# Side-chain swaps in a minibinder against a bacterial DUF4411 protein

The target, a bacterial DUF4411 domain-containing protein: MKYILDANVLIEAKNRYYGFDICPGFWNWLDQQFAAGTIVSTVAIRDELLEHGDDLTEWAKSRSDFFPVLDADSLPHLQTLAVWVRAQQYRAAAVTEFLSSADYQLIATAMGNGYTMVTHEVPSDSVKRVKIPEPCIAHGVPVISPFVMLRRLGARFDLRTP

The starting 92-residue minibinder: DEDDEDDEALSNAEFLELIRKNLEKIKRRPRRELRRSSSSSAASAAAALSSSSSSSDSSDSASSRARKFRRFLSELQKLMEKTEEMLRSLSQ

Predicted starting complex, target first:
């Protein structure tokens, strides 16, 4: 397993870049990558998607295997991240929000399994919100955009023959 | 006391309690999967091993899943104990 996705990668794919109605090939390709174990997410991300009540919710409902529960190798990294985030310059509200978020478990999973983090987020100096790139950079987790991931995996979406 | 928020930092006790609450939520989530891979799953794995050694795939066996789940619970218990230890030391 090589790549782990945050919620916003899936949300922006559905709402902005690869709508189900415009680019079903992206979603079929994504299914193939998840089934092969090349792409993964986490149960906490699935829970977030299920709260929206849209087409992406229905997609996620039928694909629980793509969003595994936290594994044993990831658990020590929860403590590592919690100690680290508290030691930074973040405000208490940002620390509280991060430790309660799906991103916290997602990053711990990437650390425990050697995954590359895939996110639209970019590094930020903000002390009001813990963004995904900063904990990843601090802990040696590679971070790429979903567009870089698509090129690395050789994704190609063509018109369907009528 | 109204001045507790001026420092922008969680107290040590607040921080450790937040971690403890999140670990309890994490612990509860795999219980639904445990229902499907209960002790009957361990019995099924034993039966498969005794029926014939030629047809088993040990990587996906019920025995393998039970071992992974026991390891998860063991590691989670260690993490919860470390959290309580840190909380106790801060109250002194």
């Amino acid at each position: 397993m090589k790549y782990i996705l945050d919620a916003n990668v899936l949300i922006e794919a559905k709402n902005r870049y690869y709508g189900f109605d415009i680019c079903p090939g992206f979603w079929n390709w994504l299914d193939q990558q998840f089934a092969a174990g090349t792409i993964v997410s986490t149960v906490a991300i699935r829970d977030e998607l299920l709260e929206h009540g849209d087409d992406l919710t229905e997609w996620a409902k039928s694909r629980s295997d793509f969003f595994p529960v936290l594994d044993a190798d990831s658990l020590p990294h929860l403590q590592t991240l919690a100690v680290w985030v508290r030691a930074q310059q973040y405000r208490a509200a940002a620390v509280t929000e991060f430790l309660s978020s799906a991103d916290y478990q997602l990053i711990a999973t990437a650390m425990g399994n050697g995954y590359t983090m895939v996110t639209h987020e970019v590094p930020s100096d903000s002390v009001k919100r813990v963004k995904i790139p900063e904990p990843c950079i601090a802990h040696g987790v590679p971070v790429i955009s979903p567009f870089v991931m698509l090129r690395r995996l050789g994704a190609r979406f063509d018109l369907r023959t009528p | 006391d109204e001045d507790d928020e001026d420092d922008e930092a969680l107290s040590n006790a607040e921080f450790l309690e937040l971690i403890r609450k999140n670990l309890e939520k994490i612990k509860r989530r795999p219980r639904r999967e445990l229902r499907r891979s209960s002790s009957s799953s361990a019995a099924s794995a034993a039966a498969a091993l005794s029926s014939s050694s030629s047809s088993s795939d040990s990587s996906d066996s019920a025995s393998s899943r039970a071992r992974k789940f026991r390891r998860f619970l063991s590691e989670l218990q260690k993490l919860m104990e470390k959290t309580e230890e840190m909380l106790r030391s801060l109250s002194q």

The site was a largely helical surface. Binder helix 1 ran from target R86 and L99 toward V43, R46 and D47, while helix 3 lay against the target stretch from L70 to Q79. All structures and effects on binding here were computed, reflecting how a model judged each predicted interface, and none was measured. Each mutant was compared with the baseline, the best design up to that point.

## F72A

The F72A swap was predicted to be deleterious. In binder helix 3, the phenylalanine had covered target L70, D71, A72 and L75, whereas alanine reached only target A72. The binder shifted, and its R71 lost a salt bridge to target D73 while its K68 gained one. In this design, the ring probably helped hold the pose.

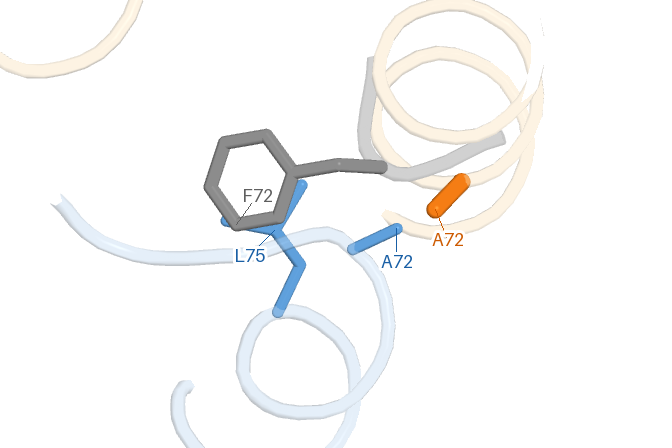
F72A near target A72 and L75, with the old binder laid onto the new pose; close-ups show the old side chain in gray, the new one in orange and target residues in blue. Each close-up shows one of several predicted models, with close polar atoms joined by dashes; only those that persist from model to model count as bonds in the text.

## L79W

Predicted affinity fell sharply with L79W. The leucine, also in helix 3, had rested against target L75, but the mutant could not be placed reliably on the target. The large, rigid indole may not have fit the available space. The baseline was kept.

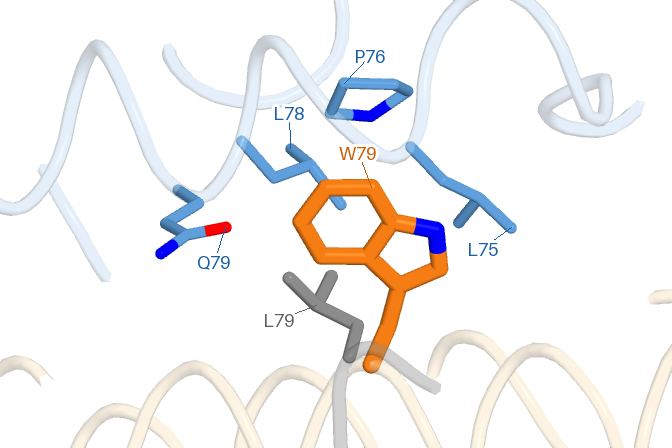
L79W with target L75, P76, L78 and Q79.

## F72A and E75V

Together, F72A and E75V were computed to be highly unfavorable. Both helix 3 residues had touched target A72, and the phenylalanine had also reached its neighbors. Shrinking both may have left the helix too little support, though the mutant gave no dependable pose to inspect. Neither swap was kept.

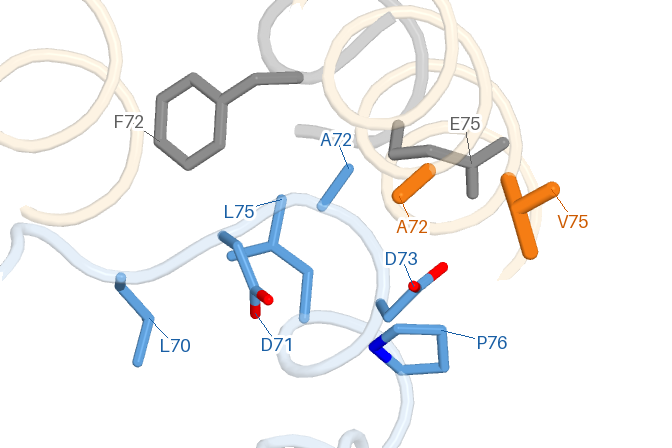
F72A and E75V laid onto the earlier design's pose, with target L70, D71, A72, D73, L75 and P76.

## L10W and E75V

L10W with E75V was predicted to be neutral. In the loop before helix 1, tryptophan kept the leucine's contacts with target A92 and V95 and its backbone hydrogen bond to R86, and added T96. Binder V75 reached target L75 as well as A72. Losses elsewhere, including the hydrogen bond from binder K82 to target Q79, may have offset these gains. The baseline stood.

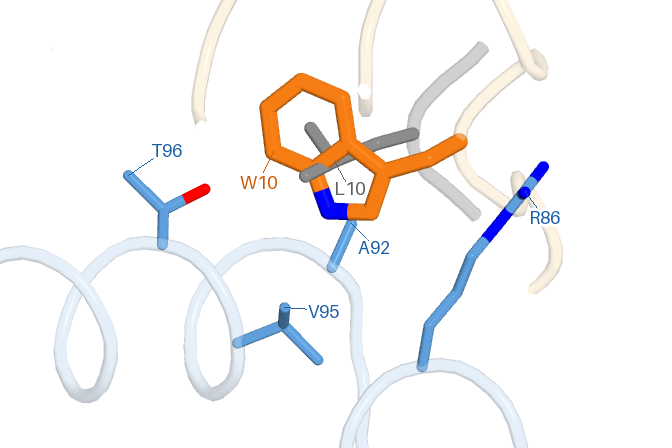
L10W with target R86, A92, V95 and T96.

## R29F, R67K and E75V

The mutant carrying R29F, R67K and E75V was predicted to bind better. In helix 1, R29 had touched target V43 and formed a salt bridge with D47, but it also sat near the like charge of R46. Phenylalanine gave up both charge interactions and lay against target V43 and V69, a natural setting for a nonpolar ring.

Binder V75 met target L75 in place of A72, while neither residue at binder position 67 made steady contact. R29F was a plausible contributor, but no swap was isolated. All three entered the baseline.

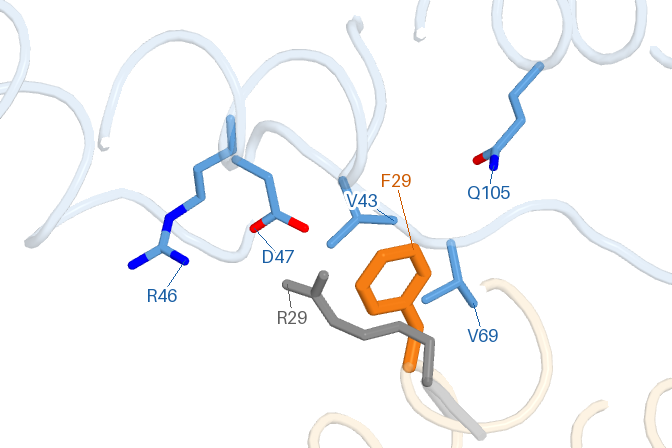
R29F with target V43, R46, D47, V69 and Q105.

## F72A alongside F29, K67 and V75

On this baseline, F72A was favored by the calculation and was carried forward. The ring had contacted target L70, D71 and L75, and alanine only grazed that area. In helix 1, binder I26 moved from target L70 to L78, and P30 gained target V69.

This mutant differed from the earlier F72A and E75V pair only by R29F and R67K. One reading is that, with F29 supporting helix 1, the ring at 72 was no longer needed and its removal let the binder settle. A swap's effect can reverse with its background.

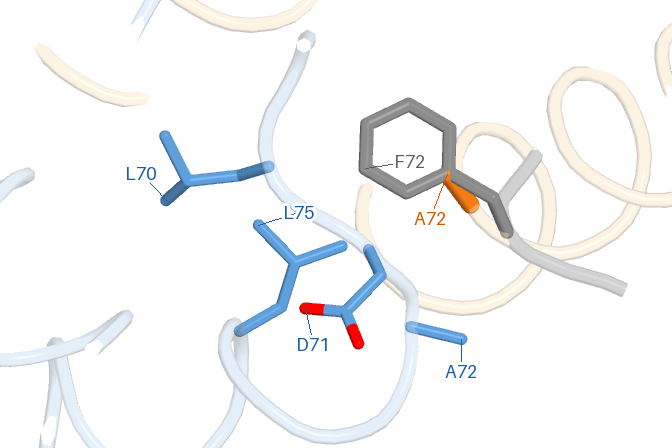
F72A with target L70, D71, A72 and L75.

## F29D

F29D was predicted to bind worse and was dropped. The phenylalanine had by now been lying over target V43, A44 and V69. Aspartate made no steady contact, and the pose shifted. A short, charged side chain was probably a poor match for this nonpolar patch, especially with target D47 nearby.

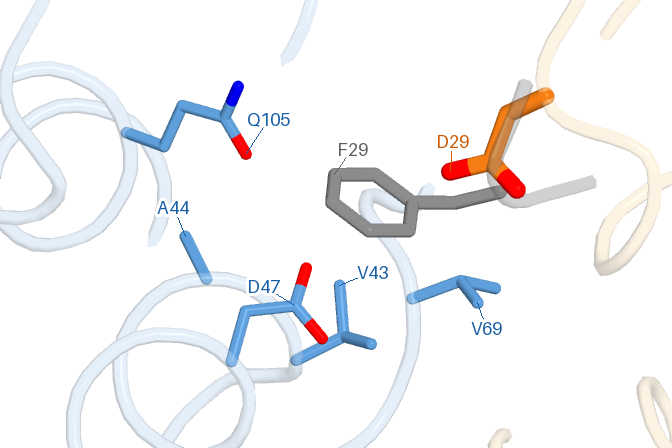
F29D with target V43, A44, D47, V69 and Q105.

## N22A

The calculation strongly disfavored N22A. This helix 1 asparagine had hydrogen-bonded to the backbone of target L99 and touched Y104. Alanine kept the Y104 contact, but a methyl group cannot make that bond. Binder S11 also lost its backbone hydrogen bond to target R86, so the cost may have extended beyond the swapped position. N22 stayed.

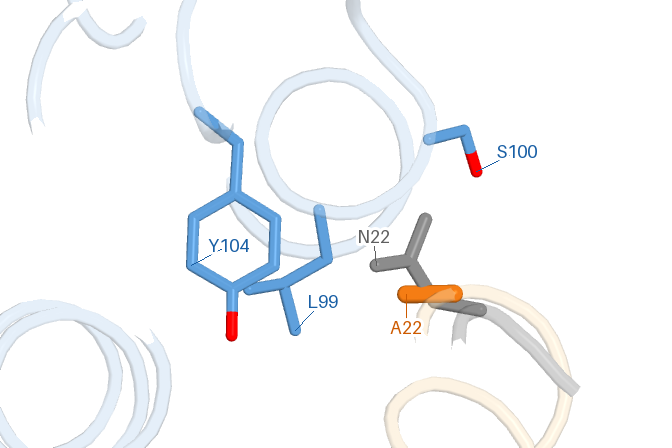
N22A with target L99, S100 and Y104.

## A9L and M86H

A9L with M86H was predicted to be severely deleterious, and both were discarded. Binder A9, in the loop before helix 1, had only brushed target A92, and M86 in helix 3 had no steady partner. The mutant had no reliable placement, and these sparse contacts did not explain why.

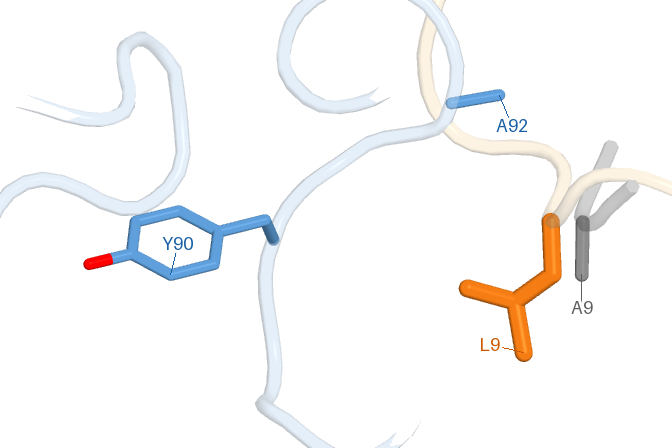
A9L with target Y90 and A92.

## M86Q

Predicted affinity was essentially unchanged by M86Q, and the baseline stood. Neither methionine nor glutamine held a steady contact with the target. Binder position 86 thus accepted a polar residue, though that did not establish whether histidine or A9L had caused the preceding loss.

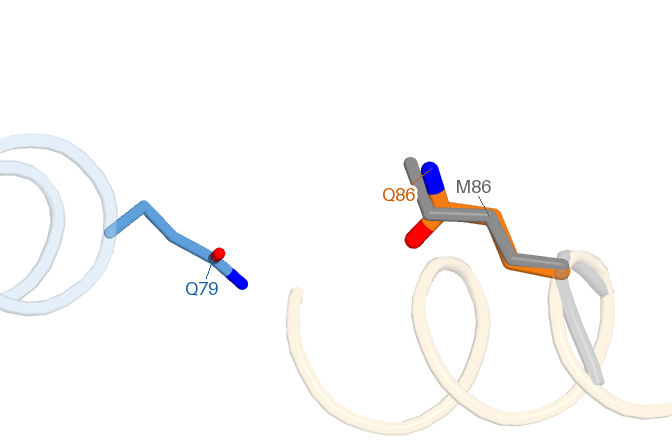
M86Q with target Q79.

## P30M and L79M

P30M with L79M was computed to be favorable, and the pair joined the baseline. Binder M30 kept the proline's contact with target V69 and restored a backbone NH, which may have steadied helix 1. Binder M79 kept target L75 and added P76; its flexible chain may have fit where tryptophan's ring could not. Either swap could have supplied the gain.

Binder N22 lost its hydrogen bond to target L99 in this mutant, so that bond alone was unlikely to explain the N22A result.

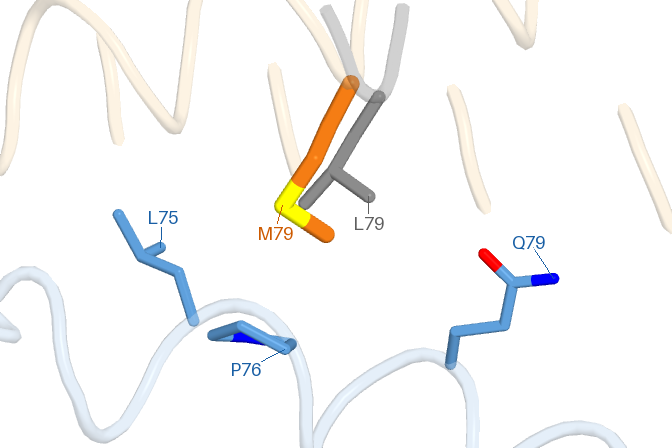
L79M with target L75, P76 and Q79.

## I26V

The I26V swap was predicted to be neutral and was not kept. Isoleucine in helix 1 had pressed against target L75 and Q105, while the shorter valine only skimmed these and L78. Binder R71 gained a salt bridge to target D73, which may have compensated for the looser fit.

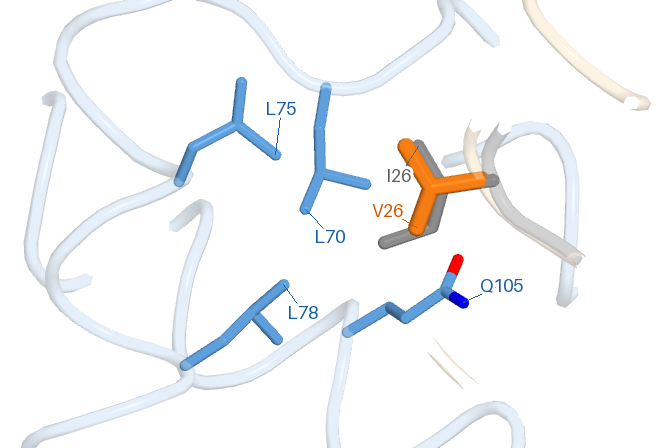
I26V with target L70, L75, L78 and Q105.

## D4G and L90A

The calculation neither favored nor disfavored D4G with L90A, leaving the baseline in place. Glycine removed a salt bridge between the binder's N-terminal loop and target K128. Position 90 in helix 3 had no steady contact before or after. The salt bridge probably contributed little, as is common for exposed ion pairs.

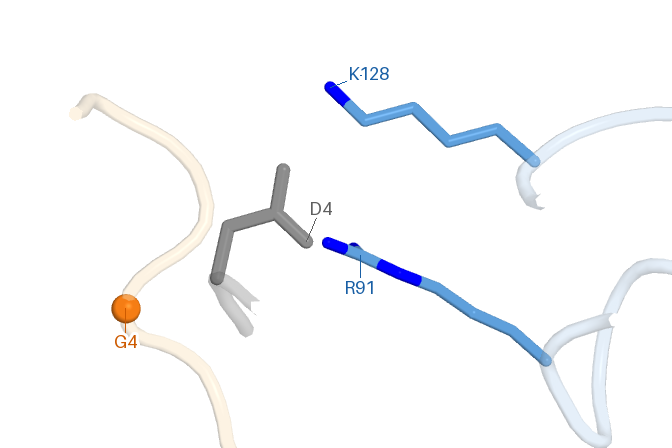
D4G with target R91 and K128.

## F29M

F29M left predicted affinity about the same and was not adopted. Methionine retained the phenylalanine's contacts with target V43 and A44 but lost D47, and neighboring binder M30 gained target L70 and L75. Taken with the arginine and aspartate results, this suggested that the patch suited a sizable nonpolar side chain, aromatic or not.

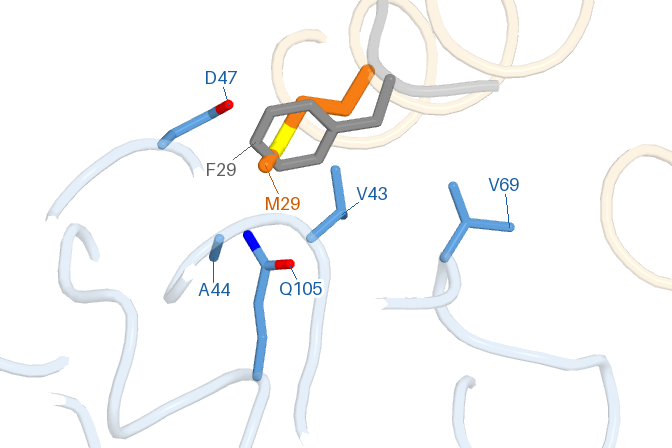
F29M with target V43, A44, D47, V69 and Q105.

## L18V and I26V

Combining L18V and I26V was predicted to be neutral, so the baseline held. In helix 1, V18 kept the leucine's contact with target L99 but lost T96, and V26 again only skimmed target L75, L78 and Q105. Binder N22 regained its hydrogen bond to the target L99 backbone. Both positions appeared to tolerate slight trimming.

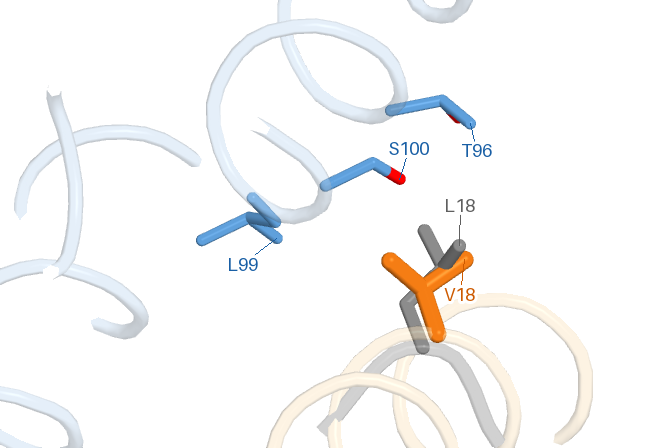
L18V with target T96, L99 and S100.

## The resulting design

The best design was the one reached with P30M and L79M: DEDDEDDEALSNAEFLELIRKNLEKIKRFMRRELRRSSSSSAASAAAALSSSSSSSDSSDSASSRAKKFRRALSVLQKMMEKTEEMLRSLSQ

It carried R29F, P30M, R67K, F72A, E75V and L79M. It was predicted to bind far better than the start, with a confidently modelled interface.

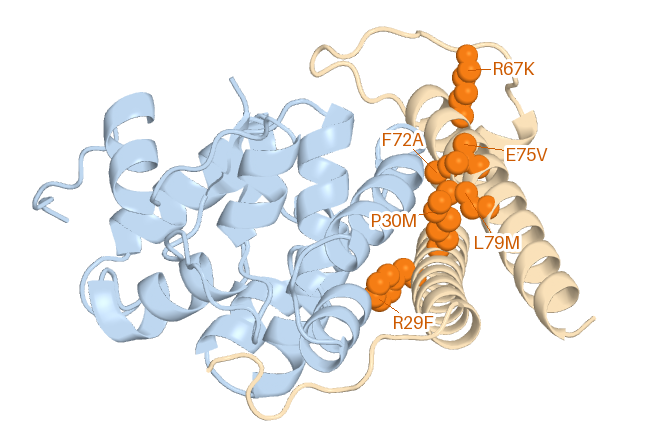
The whole final complex, with the target in pale blue, the binder in pale orange and side chains that differ from the start as orange spheres.

## What this target wants from a binder

The predictions favored nonpolar coverage along helix 1: phenylalanine or methionine at binder 29 against target V43 and A44, and aliphatic side chains at 18 and 26 near target L99 and L75, respectively. They also favored keeping binder N22 beside target Y104. Binder L10, N12 and F15 held the region around target R86, although N12 and F15 were never varied.

In helix 3, the favored design set binder V75, L76 and M79 against target L75. V75 and M79, like M30 against target V69, arrived only in combination with other swaps. Alanine at binder 72 was favored with F29, K67 and V75 in place, but disfavored in both earlier settings.

The predictions argued against aspartate at binder 29, alanine at 22, tryptophan at 79 and the pairing of A9L with M86H. The salt bridge from binder D4 and the side chain at binder 90 appeared dispensable.